User: The target is a putative bacterial ribose 5-phosphate isomerase B.

Target sequence: MKISIASDHAGFEFNKKLKDYLESQGHEVQSFGCEGLDSCDYPDFGIPAAKTVSTGEADRAILVCNNGIGMSMLANKLDGILAALVYSEETARMTRQHHGSNVLCLGAAQFSEDELLAFIKAWMETEFEGGRHGRRIGKVQDLDA

Starting minibinder: MSEKEKERENARRLIRNQLKIQEGEMKDPDPKKAKKALKKFLKRMKKIIKKIVPEEDLEEAVEIIYEVVKEALR

Here is the predicted structure of the unmutated complex.
Amino acid sequence: MKISIASDHAGFEFNKKLKDYLESQGHEVQSFGCEGLDSCDYPDFGIPAAKTVSTGEADRAILVCNNGIGMSMLANKLDGILAALVYSEETARMTRQHHGSNVLCLGAAQFSEDELLAFIKAWMETEFEGGRHGRRIGKVQDLDA
Amino acid sequence: MSEKEKERENARRLIRNQLKIQEGEMKDPDPKKAKKALKKFLKRMKKIIKKIVPEEDLEEAVEIIYEVVKEALR
Repeated sequence: MKISIASDHAGFEFNKKLKDYLESQGHEVQSFGCEGLDSCDYPDFGIPAAKTVSTGEADRAILVCNNGIGMSMLANKLDGILAALVYSEETARMTRQHHGSNVLCLGAAQFSEDELLAFIKAWMETEFEGGRHGRRIGKVQDLDA
Repeated sequence: MSEKEKERENARRLIRNQLKIQEGEMKDPDPKKAKKALKKFLKRMKKIIKKIVPEEDLEEAVEIIYEVVKEALR
């Protein structure tokens, strides 16, 4: 898959490990920043990354900040985005199974790197279930302009 | 890759990913529900395609939709 990744300063170090992990799994990865530990504004990086999913330049995006909440808010404002903030392997699996999410939002300050990678693995490996879930998420997609 | 080739690749990716969301409803054993789902898919594809291709390229966009749907039905 083509995957866009972005973080603010809180996710900077994790994003380097994330890129290596995804590439080791055979994915093409584009990083949108940020570039260091100095305080930065998460929308400057999250918005360009999420836009690649909206336009079809990427299949998915993974957006990392302190708690992931701001990334989820900004991503869901873009057409064609179904962004999910997750906090367990179970919610990472369920948002794929039930919502078909295409953007994953993570809090680097909330979990260990091993936990975050486990959430990402579950999210990347889980397929959309379809059926009634397709009908339900279609109502959400109908809000797009 | 040329700009036109990138545009085609992006369109194909969007259509394929959207089809994964809606294909289950389009395969509903109730033909009335399956037809409704197909119409909804085509309406959504029209909206997506108009955002990413110029009007003069719309015939190519229809060809891309056909290719992606044909592959999914194999």

Where does the binder sit?

Model: Two of its helices lie across a patch of target loops and helices that includes T55 to D59, D79, F128 and the stretch around Q141. All structures and binding outcomes here are computed predictions, not measurements.

User: In the first helix, binder R13 forms a salt bridge with target D59, hydrogen-bonds to the G56 backbone and rests against K2, E57 and A58. Is R13W a predicted gain, loss or neutral change for binding?

Model: A predicted loss. The variant has no reliable placement on the target, possibly because tryptophan is bulky and cannot pair with the charge of D59.

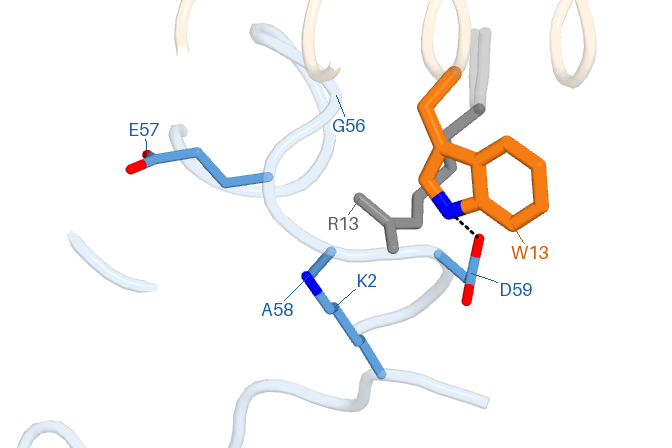
R13W is shown with the old side chain gray, the new one orange, and target K2 and G56 to D59 blue. In every panel, a dashed line is a polar contact in that particular model; the text counts only contacts that most of the models share.

User: Does R13H, replacing that same arginine, bind less well than the parent sequence?

Model: Yes, it is predicted to bind less well, again without a dependable placement. Histidine is shorter and mostly neutral, so both results suggest that arginine's reach and charge matter.

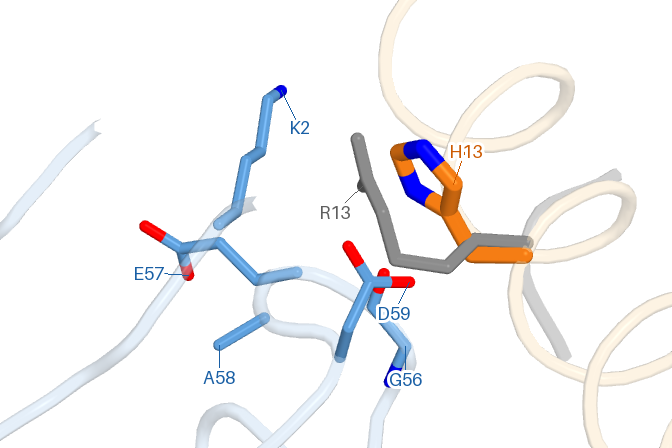
R13H is shown beside target K2, G56 and D59.

User: Binder K20 grazes target F128, and binder G24 has no lasting contact. Does the K20E, G24K variant hold on more tightly?

Model: In the prediction, yes, and it becomes the parent sequence. E20 pairs with target R96 and lies against F128, while K24 hydrogen-bonds to the target's E129 backbone and meets G130. This comparison alone cannot divide the credit.

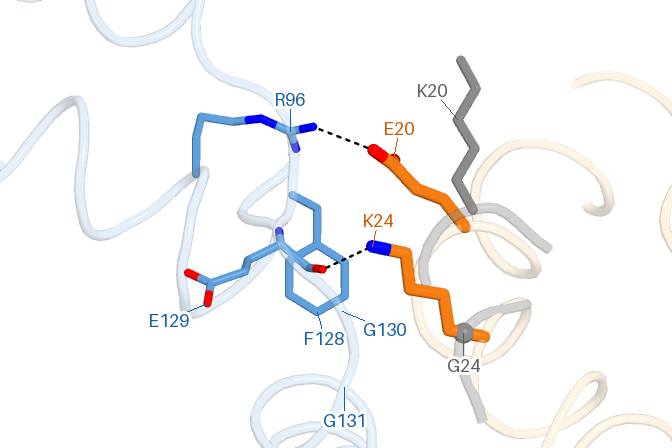
G24K and K20E are shown with target R96 and F128 to G131.

User: Binder L14 rests on target T55 and G56. Is L14I expected to enhance or reduce affinity?

Model: It is expected to reduce it. Isoleucine touches the same residues, but contacts shift elsewhere, and binder Q18 loses its bond to the target's G80 backbone. Branching nearer the backbone may alter how the helix sits.

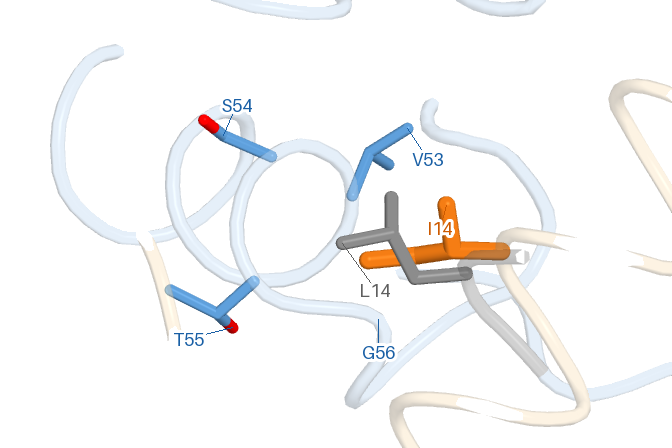
L14I is shown against target V53 to G56.

User: Binder E20 pairs with target R96 and contacts F128. Is reverting it, E20K, a gain, a loss or neutral?

Model: A predicted gain, and it is carried forward. K20 only brushes F128, while binder E25 now meets target G134; the contacts do not readily explain why giving up a salt bridge helps. G24K is now the only difference from the start, so it earns the credit for the improvement.

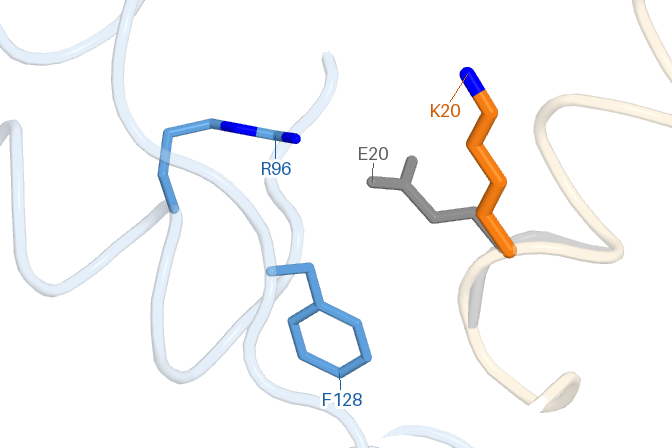
E20K is shown near target R96 and F128.

User: Binder N10 lies against target G56 and E57, and binder K20 skims F128. Does N10H with K20W bind less well than the parent sequence?

Model: Yes, far less well by prediction, with no trustworthy placement. Either ring could crowd the interface, but their effects are not separated.

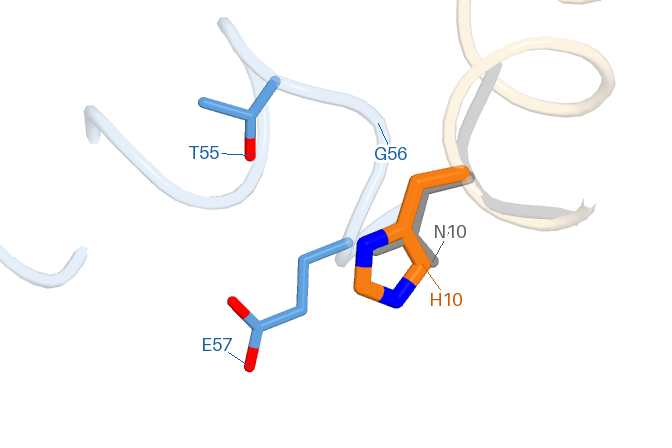
N10H is shown beside target T55, G56 and E57.

User: In the second helix, binder R44 hydrogen-bonds to target Q141 and forms a salt bridge with D144. Does R44S grip more tightly?

Model: Seemingly not; its modelled grip loosens greatly. Serine makes no lasting contact, and binder Q22 also loses its bond to Q141. Despite new bonds elsewhere, this position probably needs a long side chain to reach the target.

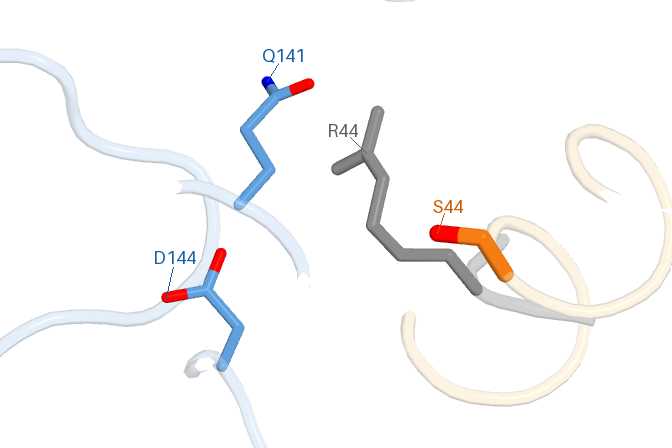
R44S is shown with target Q141 and D144.

User: Binder N17 hydrogen-bonds to target D59, and binder Q18 to the G80 backbone. Should N17H with Q18T enhance or reduce affinity?

Model: It is expected to reduce it sharply, and no reliable bound arrangement emerges. Histidine may fit poorly beside D59, or threonine may be too short; either could be responsible.

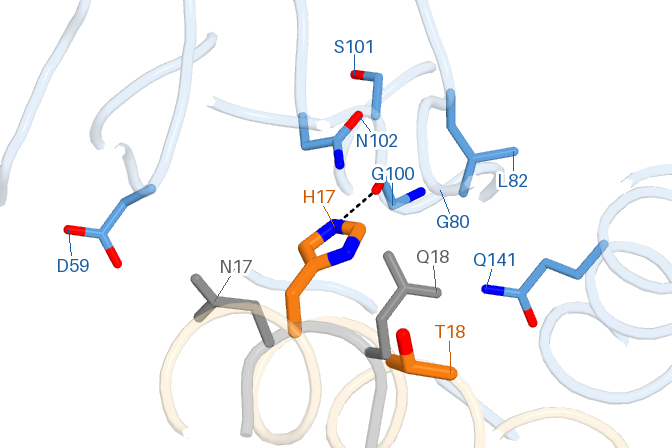
N17H and Q18T are shown among target residues including D59, G80 and Q141.

User: Binder E7 has no stable contact, Q18 bonds to the target's G80 backbone, and I48 grazes target D79, G80 and D144. How would you label E7Q, Q18N and I48R together: gain, loss or neutral?

Model: A predicted gain, and all three enter the parent sequence. Q7 still has no partner, N18 hydrogen-bonds to target Q141, and R48 reaches the target's S54 backbone. Binder R44 also engages target G138 and D142. Arginine plausibly suits this polar, acidic neighborhood better than isoleucine, though no mutation is isolated.

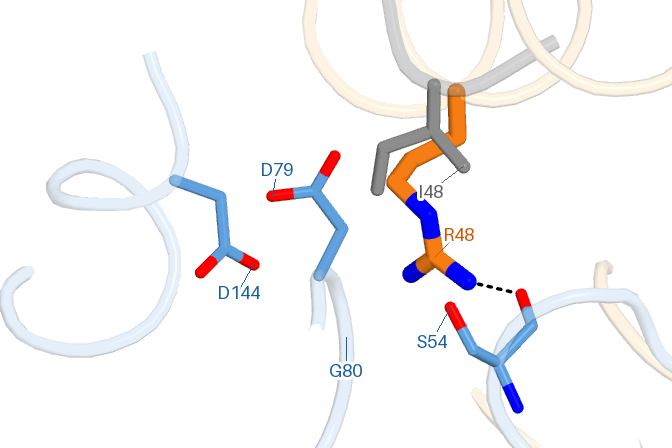
I48R is shown with target S54, D79, G80 and D144.

User: Binder L14 covers target T55 and G56, while binder K24 holds the E129 backbone and touches G130. Does L14Q with K24T bind less well?

Model: Yes, predicted binding is weaker. Q14 bonds to the target's S54 backbone, which binder R48 releases, and T24 only skims target G130 and G131. Lost nonpolar packing, shorter reach or both may be the cause.

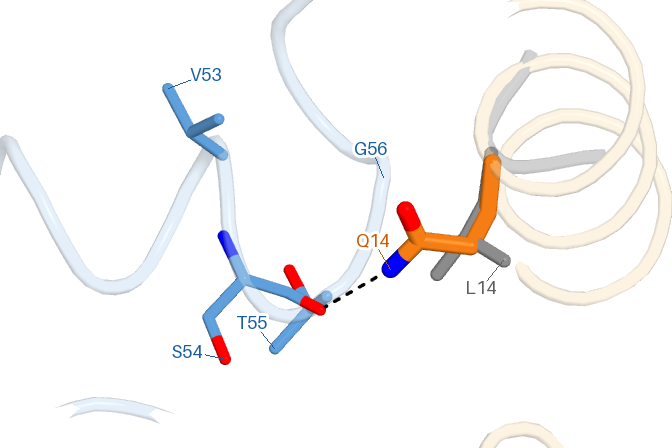
L14Q is shown beside target V53 to G56.

User: Binder R13 and N17 both engage target D59, and binder I21 sits against F128 and I137. Does the R13H, N17R, I21L variant hold on more tightly?

Model: Seemingly not; its computed grip is much looser. H13 scarcely reaches target G56, R17 bonds to the A58 backbone and merely leans on D59, and L21 keeps the same partners. Losing the polar bonds to D59 is a likely cause, consistent with R13H alone.

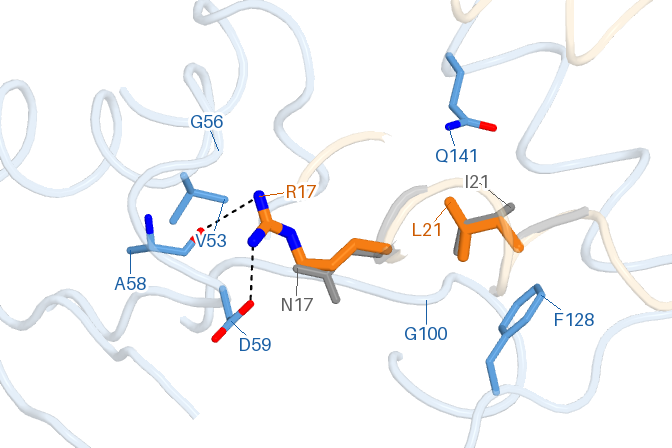
I21L and N17R are shown with target residues including A58, D59 and F128.

User: Binder L14 contacts target T55 and G56, while binder E25 and R48 bond to the backbones of target R135 and S54, respectively. Is combining L14I, E25D and R48E expected to raise or lower affinity?

Model: It is expected to lower it greatly. I14 keeps its partners, the shorter D25 only brushes the R135 region, and E48 sits near target D144. Charge repulsion may add to the cost already seen for L14I.

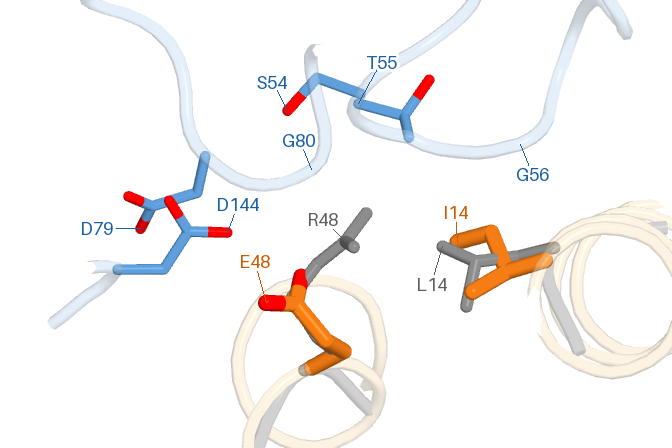
L14I and R48E are shown with target S54 to G56, D79 and D144.

User: Alongside those backbone bonds from E25 and R48, binder K51 forms a salt bridge with target D79. Is the E25R, R48A, K51S variant a gain, a loss or neutral?

Model: A large predicted loss. R25 lies against target G134 and R135 without the hydrogen bond, and neither A48 nor S51 maintains a contact. Removing long, positive side chains beside an acidic patch probably hurts, although E25R may contribute.

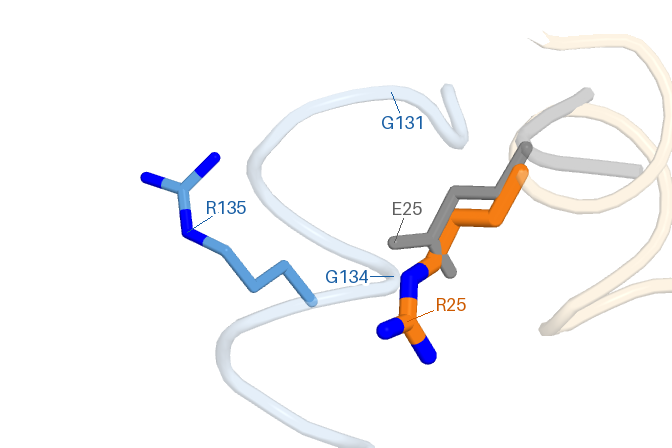
E25R is shown near target G131, G134 and R135.

User: Binder A37 has no regular partner, while E25 and R48 hold target R135 and S54. Does the E25Q, A37V, R48I variant bind less well than the parent sequence?

Model: Yes, less well as modelled. Q25 moves its hydrogen bond to the target's G131 backbone, V37 stays unengaged, and I48 rests on target D79. The S54 bond disappears, as does binder N18's bond to Q141, which may outweigh the added packing.

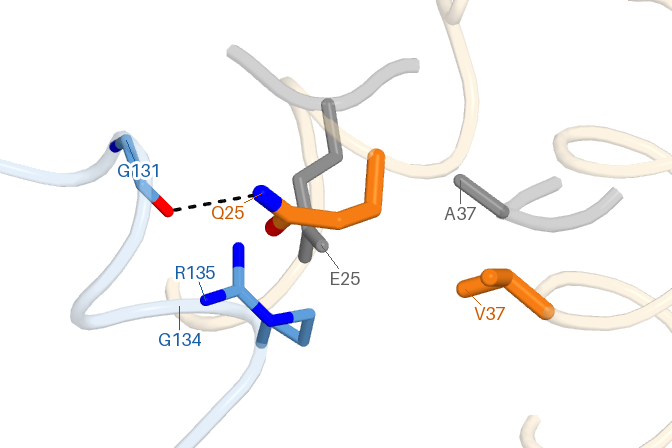
E25Q and A37V are shown with target G131, G134 and R135.

User: Binder R44 bonds to the target's G138 backbone, lies along Q141 and pairs with D142. Does R44K tighten the hold?

Model: Seemingly not; the predicted hold loosens. Lysine hydrogen-bonds to Q141 but drops the links to G138 and D142. Charge alone appears insufficient, perhaps because arginine's broad tip can bridge several acceptors.

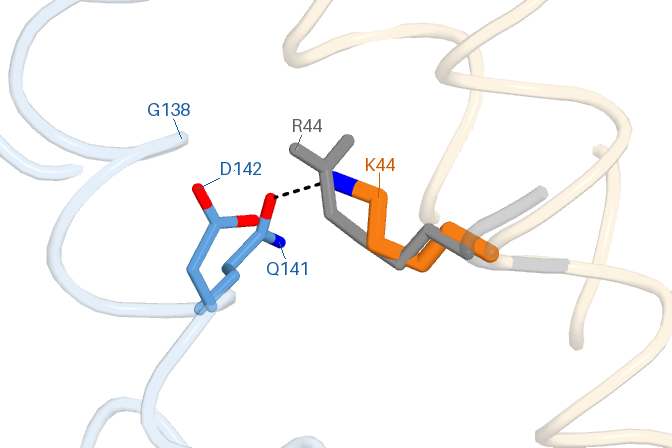
R44K is shown beside target G138, Q141 and D142.

User: Binder N18 hydrogen-bonds to target Q141. Is N18R likely to be affinity-enhancing or affinity-reducing?

Model: It is expected to be reducing. R18 trades that bond for a salt bridge with target D144, while binder L14 and R44 lose their packing against T55 and Q141, respectively. The larger side chain may unsettle its neighbors.

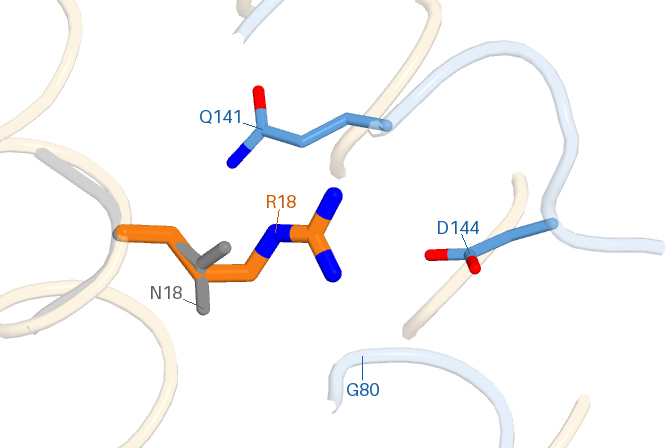
N18R is shown with target G80, Q141 and D144.

User: Binder K24 and R48 bond to the backbones of target E129 and S54. Is reverting both, K24G with R48I, a gain, a loss or neutral?

Model: A large loss in predicted binding. G24 has no lasting contact, I48 leans on target D79, and binder R44 shifts from target G138 and D142 to D144. Neither replacement has a side chain that donates hydrogen bonds, which likely matters beside exposed backbone.

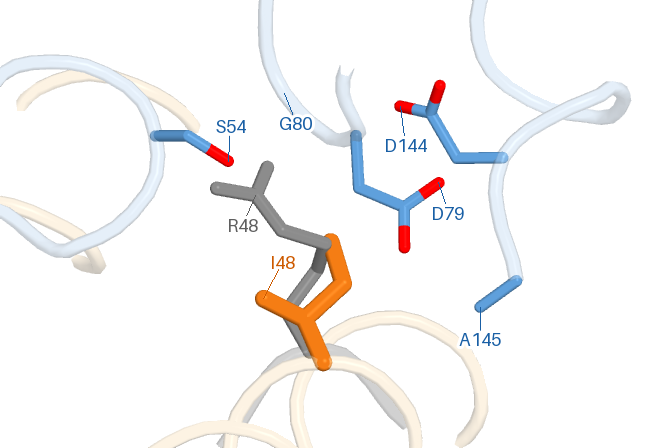
R48I is shown among target S54, D79, G80, D144 and A145.

User: Binder L14 sits on target T55 and G56, and binder E25 holds the R135 backbone. Does L14D with E25T bind less well?

Model: Yes, it is predicted to bind far less well. D14 only grazes target V53, S54 and G56, and T25 hardly reaches G131. Aspartate is probably a poor substitute for a nonpolar surface, and threonine may be too short.

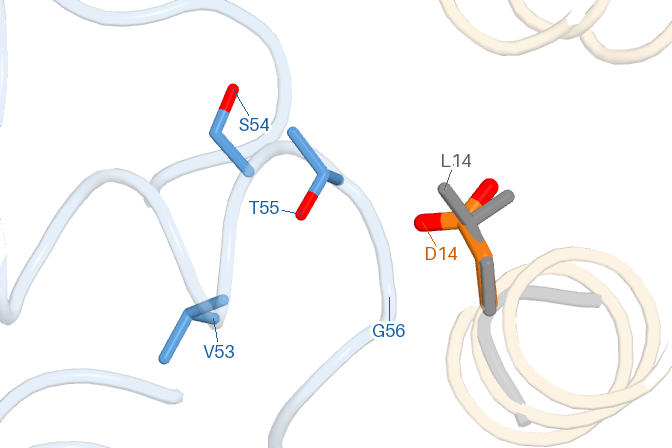
L14D is shown against target V53 to G56.

User: Which design comes out best overall?

Model: The one carrying E7Q, Q18N, G24K and I48R. It is predicted to bind far better than the start, and its interface is modelled with confidence.

Final sequence: MSEKEKQRENARRLIRNNLKIQEKEMKDPDPKKAKKALKKFLKRMKKRIKKIVPEEDLEEAVEIIYEVVKEALR

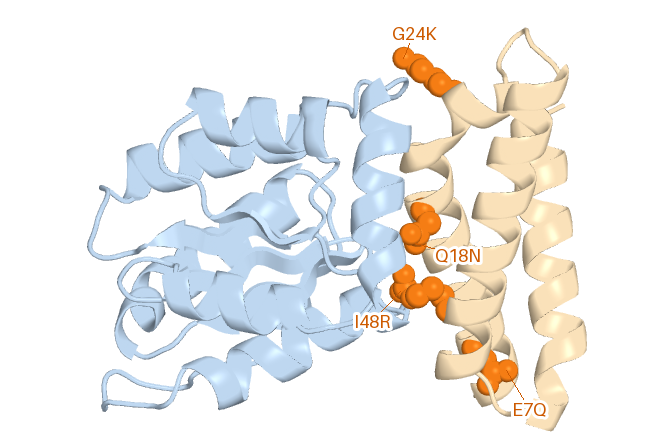
The final complex is shown with the target pale blue, the binder pale orange and the side chains that differ from the start as orange spheres.

User: What does this target want from a binder?

Model: On the binder's first helix, the predictions favor R13 and N17 as polar partners for target D59, leucine at 14 against T55 and G56, and a nonpolar side chain such as I21 against F128 and I137. They favor a compact amide at 18 for target Q141, and the reach of K24 and E25 to the backbones of E129 and R135. Binder N10 and Q22 add supporting contacts.

On the second helix, they favor long, positive side chains: binder R44 for target G138 and D142, K47 for A145, R48 for S54 and K51 for D79. Evidence is most direct at positions 13, 14, 18, 24 and 44; the other preferences rest on combined mutations or contacts alone.

The predictions argue against rings at 13, isoleucine at 14 and shortening the side chains that reach the target's backbone. They also caution against chasing salt bridges: glutamate at 20 and arginine at 18 each form one, yet both lower predicted binding.